The target was a DUF4351 domain-containing protein from Nostocales.

Target sequence: MRESVIYQDIQQEKALSIVIRQLRRKVGTVPPAQLLKIQALDSTQLDDLAEALLDFSDLTDLEAWLAQNQS

Starting minibinder sequence: MEREIRIIERQIREIARLLKQVRDGFIRRFLAGKFNRLVTEFNWVLRHKRNGSESPSTILSSLNMLIRLFSQLRDRVRQVIAHENS

Structure prediction before any mutation:
């Protein structure tokens, strides 16, 4: 339990930290509502966001992406 | 929405108490880091609620998301404690 579960948690946190940093560079300040949605993503969705953000120009692009991927 | 805030406040108190029971220092610091980030984000949501900078529906959605995230963290802390006590 400890090895697999905590290890996955640690890897997810590292990926999340990187994605959030890159998002701030691309779109600036990310409001709390969007930040919470990003933190709730599973690893596959987070990987998808990491690729999509390369094409973001502003916060509206993030909002659109989250709307398509949250339900 | 006051209901959701009180639920979160209760979760925060419970998780803070549970974290003291985690014996592995590395795991405790990692879980405490996640805890502190969620508390920071809770405070951000409350600040936006007070300032009126977000709609009531957005605030409520954020609070419900926080309830879920705090619940997941609590369950993880409990799992670690149970493993350490086995």
């Amino acid at each position: 339990m400890r090895e697999s579960v905590i290890y996955q948690d640690i890897q997810q946190e590292k990926a999340l930290s990187i994605v959030i940093r890159q998002l701030r560079r691309k779109v600036g300040t990310v409001p709390p509502a969007q930040l919470l949605k990003i933190q709730a993503l599973d690893s596959t969705q987070l990987d998808d966001l990491a690729e999509a953000l390369l094409d973001f120009s502003d916060l509206t692009d993030l909002e659109a992406w989250l709307a398509q991927n949250q339900s | 929405m006051e209901r959701e805030i009180r639920i979160i406040e209760r979760q925060i108190r419970e998780i803070a108490r549970l974290l003291k029971q985690v014996r592995d220092g590395f795991i405790r610091r990692f879980l405490a880091g996640k805890f502190n980030r969620l508390v920071t984000e809770f405070n951000w949501v409350l600040r936006h609620k007070r300032n009126g900078s977000e709609s009531p529906s957005t605030i409520l959605s954020s609070l419900n998301m926080l309830i879920r995230l705090f619940s997941q963290l609590r369950d993880r802390v409990r799992q670690v404690i149970a493993h350490e006590n086995s």

All structures and effects on binding were inferred from computational predictions, not measured.

## Design 1: Glu41Leu

Glu41, in the binder's second helix, lay against target Leu35 and Leu36 and hydrogen-bonded to Gln39. With Glu41Leu, the binder was predicted to hold the target far more firmly, and this became the running best. Leucine kept both leucine contacts and traded the hydrogen bond for contact with target Pro32. This nonpolar patch probably suited a hydrocarbon better than a carboxylate.

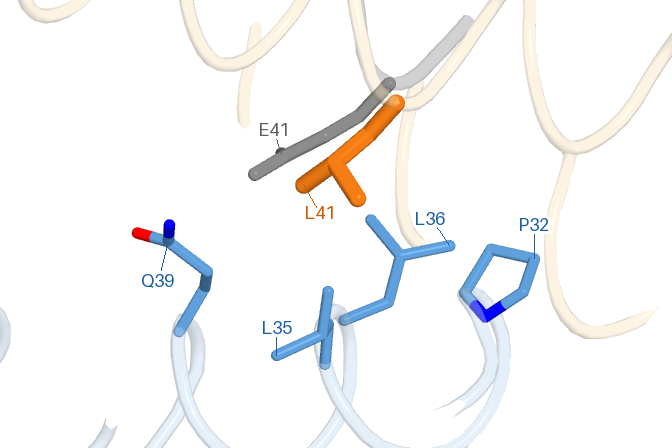
Glu41Leu, with the old side chain gray, the new one orange, and target Pro32, Leu35, Leu36 and Gln39 blue. Only one of the repeated predictions is pictured each time, with dashes for its possible hydrogen bonds; the text goes by what most predictions agree on, which may be fewer bonds.

## Design 2: Phe30Asn and Ser62Ile

Binder Phe30, in helix 2, covered target Ile6, Asp9, Ile10 and Glu13, while Ser62 in helix 3 grazed target Ala33 and Leu36. Predicted binding of the Phe30Asn/Ser62Ile variant was far weaker than that of the running best. The binder could not be placed reliably. Losing the aromatic ring was a plausible cause, but neither change was tested alone.

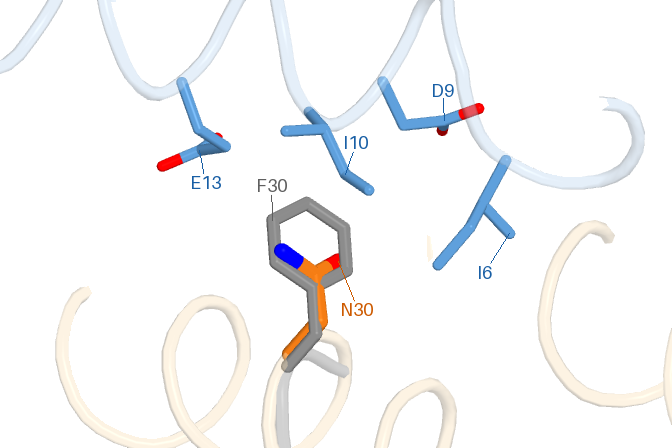
Phe30Asn, overlaid on the earlier pose, beside target Ile6, Asp9, Ile10 and Glu13.

## Design 3: Phe26Leu

Binder Phe26, in helix 2, rested on target Ile10. According to the model, Phe26Leu decreased binding. Leucine made no consistent contact, suggesting that the ring's reach was needed.

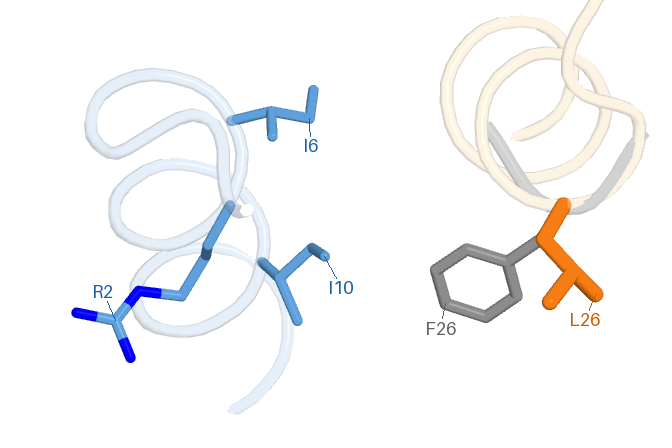
Phe26Leu near target Arg2, Ile6 and Ile10.

## Design 4: His48Trp and Val80Leu

Binder His48 (helix 2) touched target Pro32, and binder Val80 (helix 3) brushed target Ile6. With His48Trp and Val80Leu, the modelled binder held the target less firmly. Tryptophan added target Ala33 and leucine settled against Ile6, but binder Trp44 and Arg76 stopped packing against target Leu35 and Asp9, respectively. Extra bulk at either site may have disturbed its neighbours.

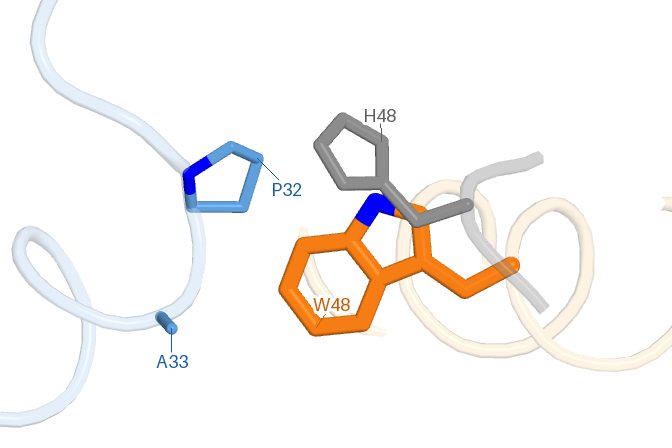
His48Trp beside target Pro32 and Ala33.

## Design 5: Met65Ile and Arg68Met

In binder helix 3, Met65 contacted target Leu36 and Lys37, whereas Arg68 had no regular partner. Met65Ile with Arg68Met gave stronger predicted binding than the running best, and both were carried forward. Ile65 retained only Leu36, Met68 skimmed target Ala40, and binder Asp24 lost its salt bridge to target Arg2. These contacts did not explain the gain.

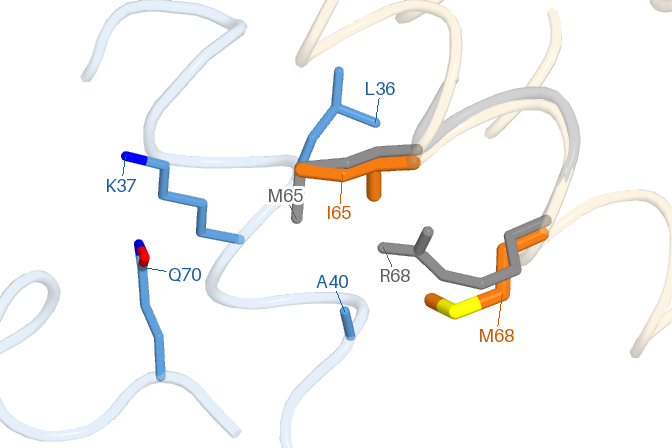
Met65Ile and Arg68Met with target Leu36, Lys37, Ala40 and Gln70.

## Design 6: Glu54Lys

Glu54, in a binder loop, made only glancing contact with target Pro31. In the model, Glu54Lys greatly decreased binding. Lysine found no stable partner, and binder Trp44 lost contact with Pro31. The charge reversal may have been unfavorable, although the contacts alone did not account for so large an effect.

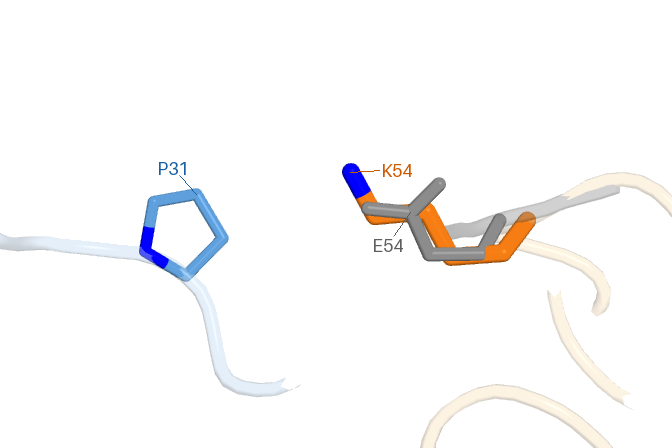
Glu54Lys near target Pro31.

## Design 7: His83Leu

Binder His83, late in helix 3, lay against target Arg2 and Val5. With His83Leu, the binder was predicted to hold the target about as firmly, and the change was not kept. Leucine retained Val5 and exchanged Arg2 for Met1, apparently an even trade.

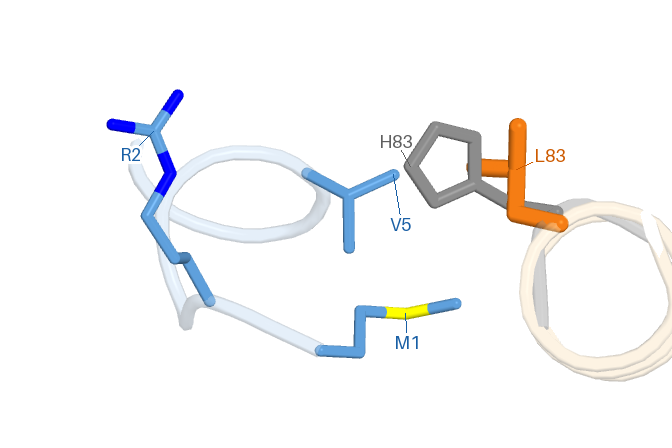
His83Leu beside target Met1, Arg2 and Val5.

## Design 8: Arg37Thr and Phe70Leu

Binder Arg37 (helix 2) formed a salt bridge with target Glu13, while binder Phe70 (helix 3) had no consistent target contact. Computed binding of the Arg37Thr/Phe70Leu variant was stronger, making it the running best. Thr37 only grazed target Gln39, and Leu70 remained unengaged. Binder Lys34 gained a hydrogen bond to Gln39, and binder Ile65 and Arg76 reached target Lys37 and Ile6, respectively. The surrounding interface may have settled better, but neither change could be credited alone.

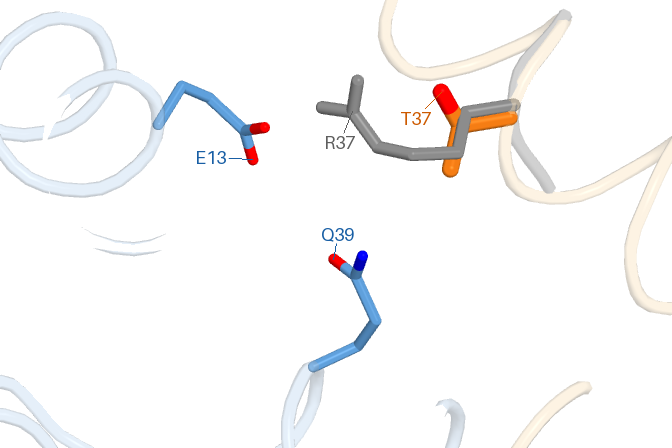
Arg37Thr with target Glu13 and Gln39.

## Design 9: Leu41Ile

Binder Leu41 sat against target Pro32, Leu35 and Leu36. According to the model, Leu41Ile left binding essentially unaffected, and leucine was retained. Isoleucine met the same residues, suggesting that nonpolar character mattered more here than branching.

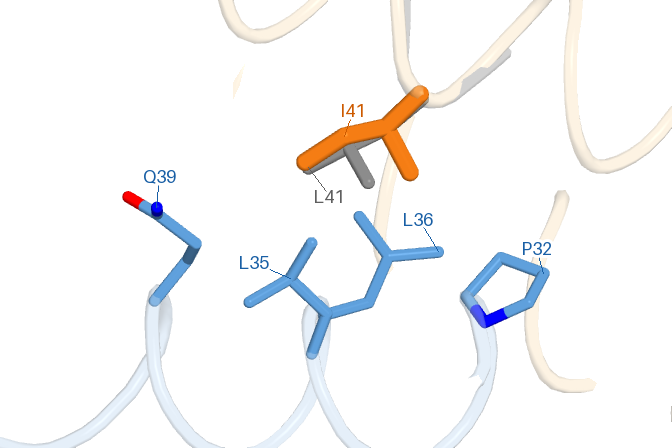
Leu41Ile beside target Pro32, Leu35, Leu36 and Gln39.

## Design 10: Ile27Thr and Trp44Met

In binder helix 2, Ile27 touched target Arg2 and Ile6, and Trp44 covered target Pro31, Pro32 and Leu35. With Ile27Thr and Trp44Met, the predicted hold was about as firm, and neither was adopted. Threonine kept only Ile6 and methionine only Pro32, which binder Val45 no longer touched. The lost contacts seemed dispensable.

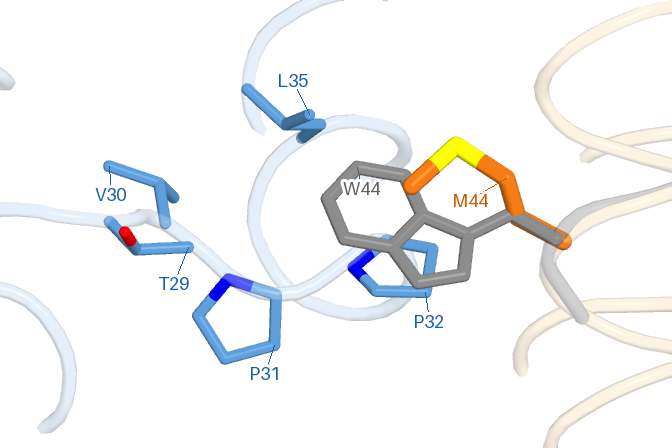
Trp44Met beside target Pro31, Pro32 and Leu35.

## Design 11: Gln79Ile

Binder Gln79, in helix 3, rested on target Val5. Modelled binding of the Gln79Ile variant was on par with that of the running best, which was retained. Isoleucine made no lasting contact, and binder Arg76 lost target Ile6, implying that the lost contacts contributed little.

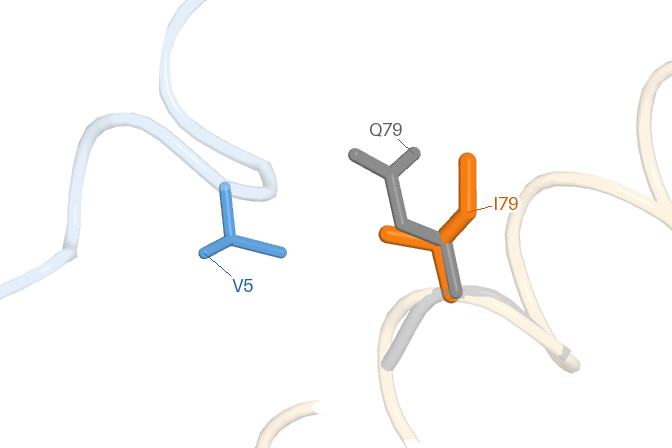
Gln79Ile near target Val5.

## Design 12: Leu69Phe

Binder Leu69, in helix 3, fitted against target Gln39 and Ala40. The model indicated that Leu69Phe sharply decreased binding. The ring added target Leu36, and binder Arg76 hydrogen-bonded to the backbone of target Val5. However, binder Lys34 lost its hydrogen bond to Gln39, and binder Ile65 lost target Lys37. The ring was probably too bulky for this site.

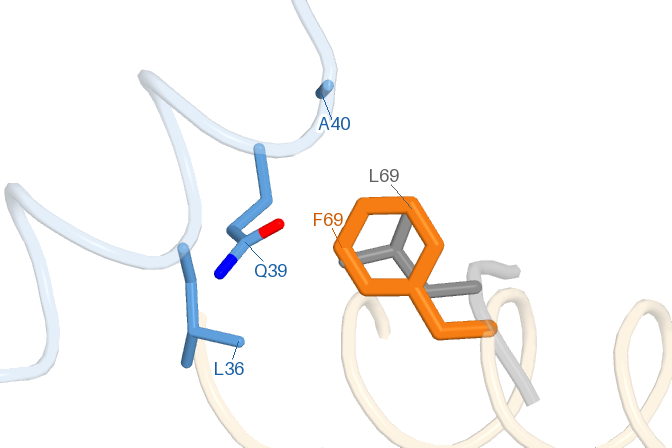
Leu69Phe with target Leu36, Gln39 and Ala40.

## Design 13: Trp44Met

Binder Trp44 spanned target Pro31, Pro32 and Leu35. With Trp44Met alone, the binder was expected to hold the target about as firmly, and tryptophan stayed. Methionine again touched only Pro32, and binder Val45 again lost that contact. A smaller nonpolar side chain appeared sufficient.

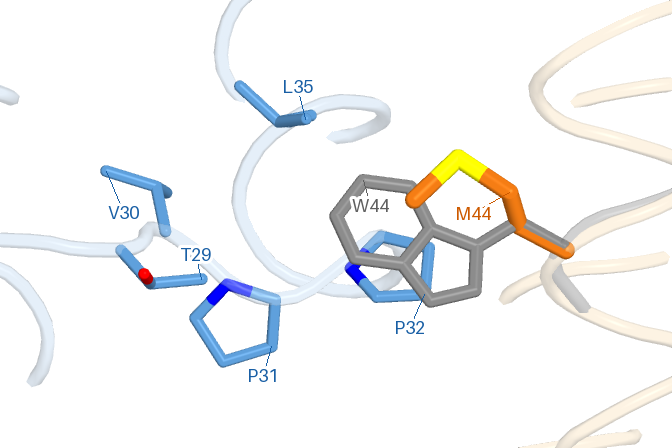
Trp44Met with target Thr29, Val30, Pro31, Pro32 and Leu35.

## Design 14: Asp24Gln and Leu69Gln

In the running best, binder loop residue Asp24 was again salt-bridged to target Arg2, and binder Leu69 contacted target Gln39 and Ala40. Predicted binding of the Asp24Gln/Leu69Gln variant was far weaker. Gln24 had no dependable contact, and Gln69 only brushed leucine's former partners. Loss of the charge pair, the nonpolar packing or both could have been responsible.

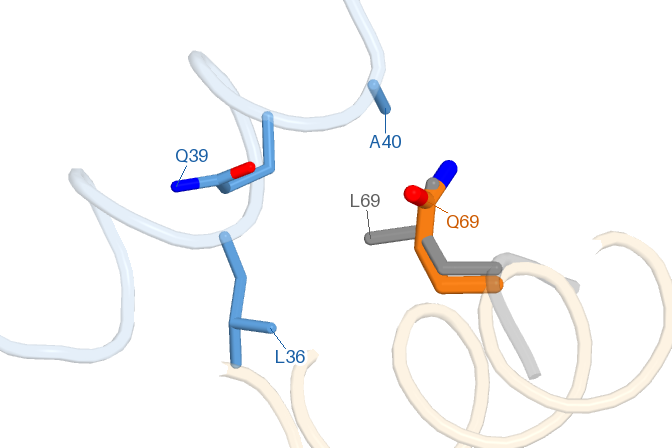
Leu69Gln beside target Leu36, Gln39 and Ala40.

## Design 15: Ile27Leu

Binder Ile27 lay against target Arg2 and Ile6. In the model, Ile27Leu left binding about the same and was not kept. Leucine retained only Ile6, while binder Arg76 gained target Val5. As with threonine, packing against Arg2 from this position appeared unnecessary.

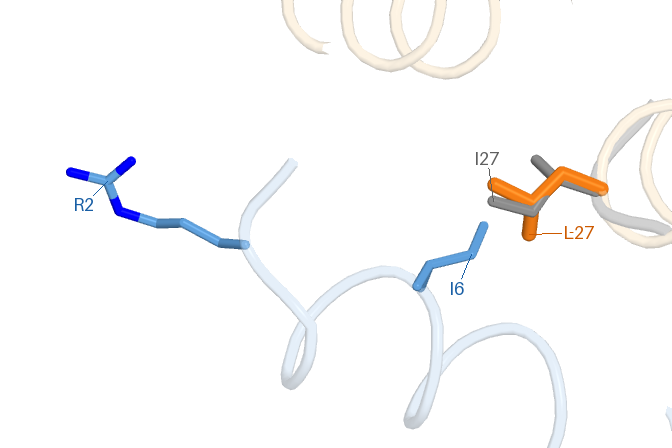
Ile27Leu near target Arg2 and Ile6.

## Design 16: Trp44Met and His48Gln

Binder Trp44 and His48 shared target Pro32, with tryptophan also reaching Pro31 and Leu35. With Trp44Met and His48Gln, the modelled binder held on about as firmly, leaving the running best unchanged. Both new residues touched only Pro32, and binder Phe30 and Val45 lost target Ile6 and Pro32, respectively. Neither changed position seemed to require a ring.

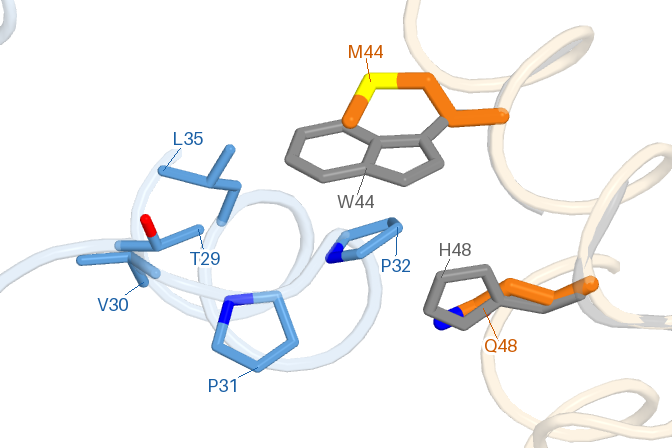
Trp44Met and His48Gln beside target Pro31, Pro32 and Leu35.

## Design 17: Val45Phe

Binder Val45, in helix 2, touched target Pro32. According to the model, Val45Phe decreased binding. The ring extended to target Ala33 and Leu36, and binder His83 gained target Met1. However, binder Phe30, Lys34 and Leu41 lost their respective contacts with target Ile6, Gln39 and Leu35. The added bulk may have shifted the helix against the target.

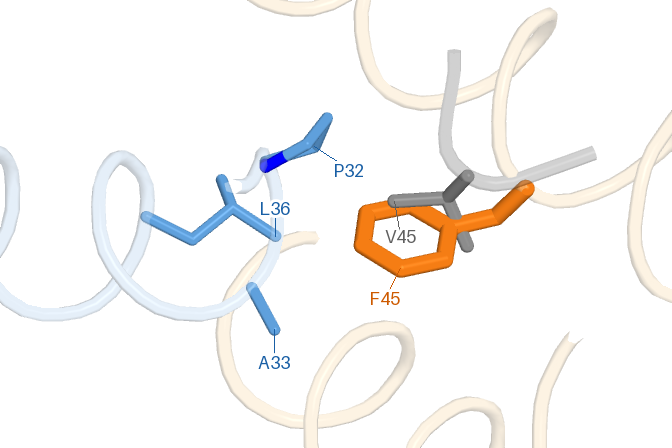
Val45Phe with target Pro32, Ala33 and Leu36.

## Final design and target preferences

Design 8 was the overall best, carrying Arg37Thr, Glu41Leu, Met65Ile, Arg68Met and Phe70Leu. Its interface was modelled with confidence, and its predicted binding was far stronger than that of the starting binder.

Final sequence: MEREIRIIERQIREIARLLKQVRDGFIRRFLAGKFNTLVTLFNWVLRHKRNGSESPSTILSSLNILIMLLSQLRDRVRQVIAHENS

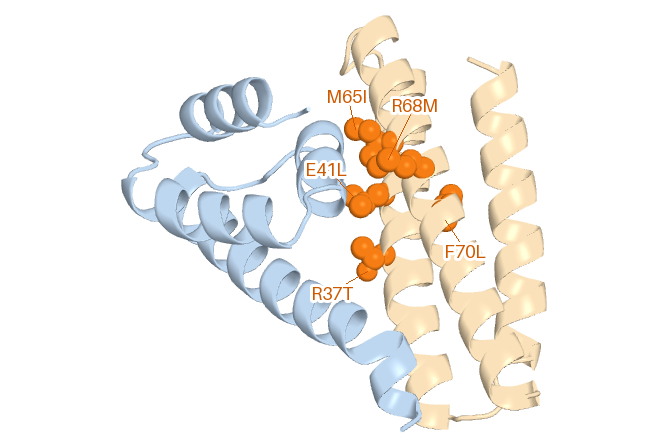
The final complex, with the target pale blue, the binder pale orange and the changed side chains as orange spheres.

The predictions favored moderately sized nonpolar side chains against the target surface from Pro32 to Ala40: leucine or isoleucine at binder position 41, valine at 45 and leucine at 69, accompanied by Ile65 and Leu66. Against the target's N-terminal helix, they favored phenylalanine at binder position 26 and possibly at 30. Binder Asp24, Lys34 and Arg76 formed salt bridges with target Arg2, Glu13 and Asp9, respectively, although their individual value was not isolated. Binder positions 27, 44, 79 and 83 tolerated the replacements tried, and 48 accepted glutamine alongside Trp44Met.

The predictions disfavored glutamate at binder position 41, leucine at 26, lysine at 54 and phenylalanine at 45 or 69. Phe30Asn/Ser62Ile, His48Trp/Val80Leu and Asp24Gln/Leu69Gln were disfavored as pairs. Overall, they favored a close nonpolar fit over larger rings that touched more of the target at their neighbours' expense.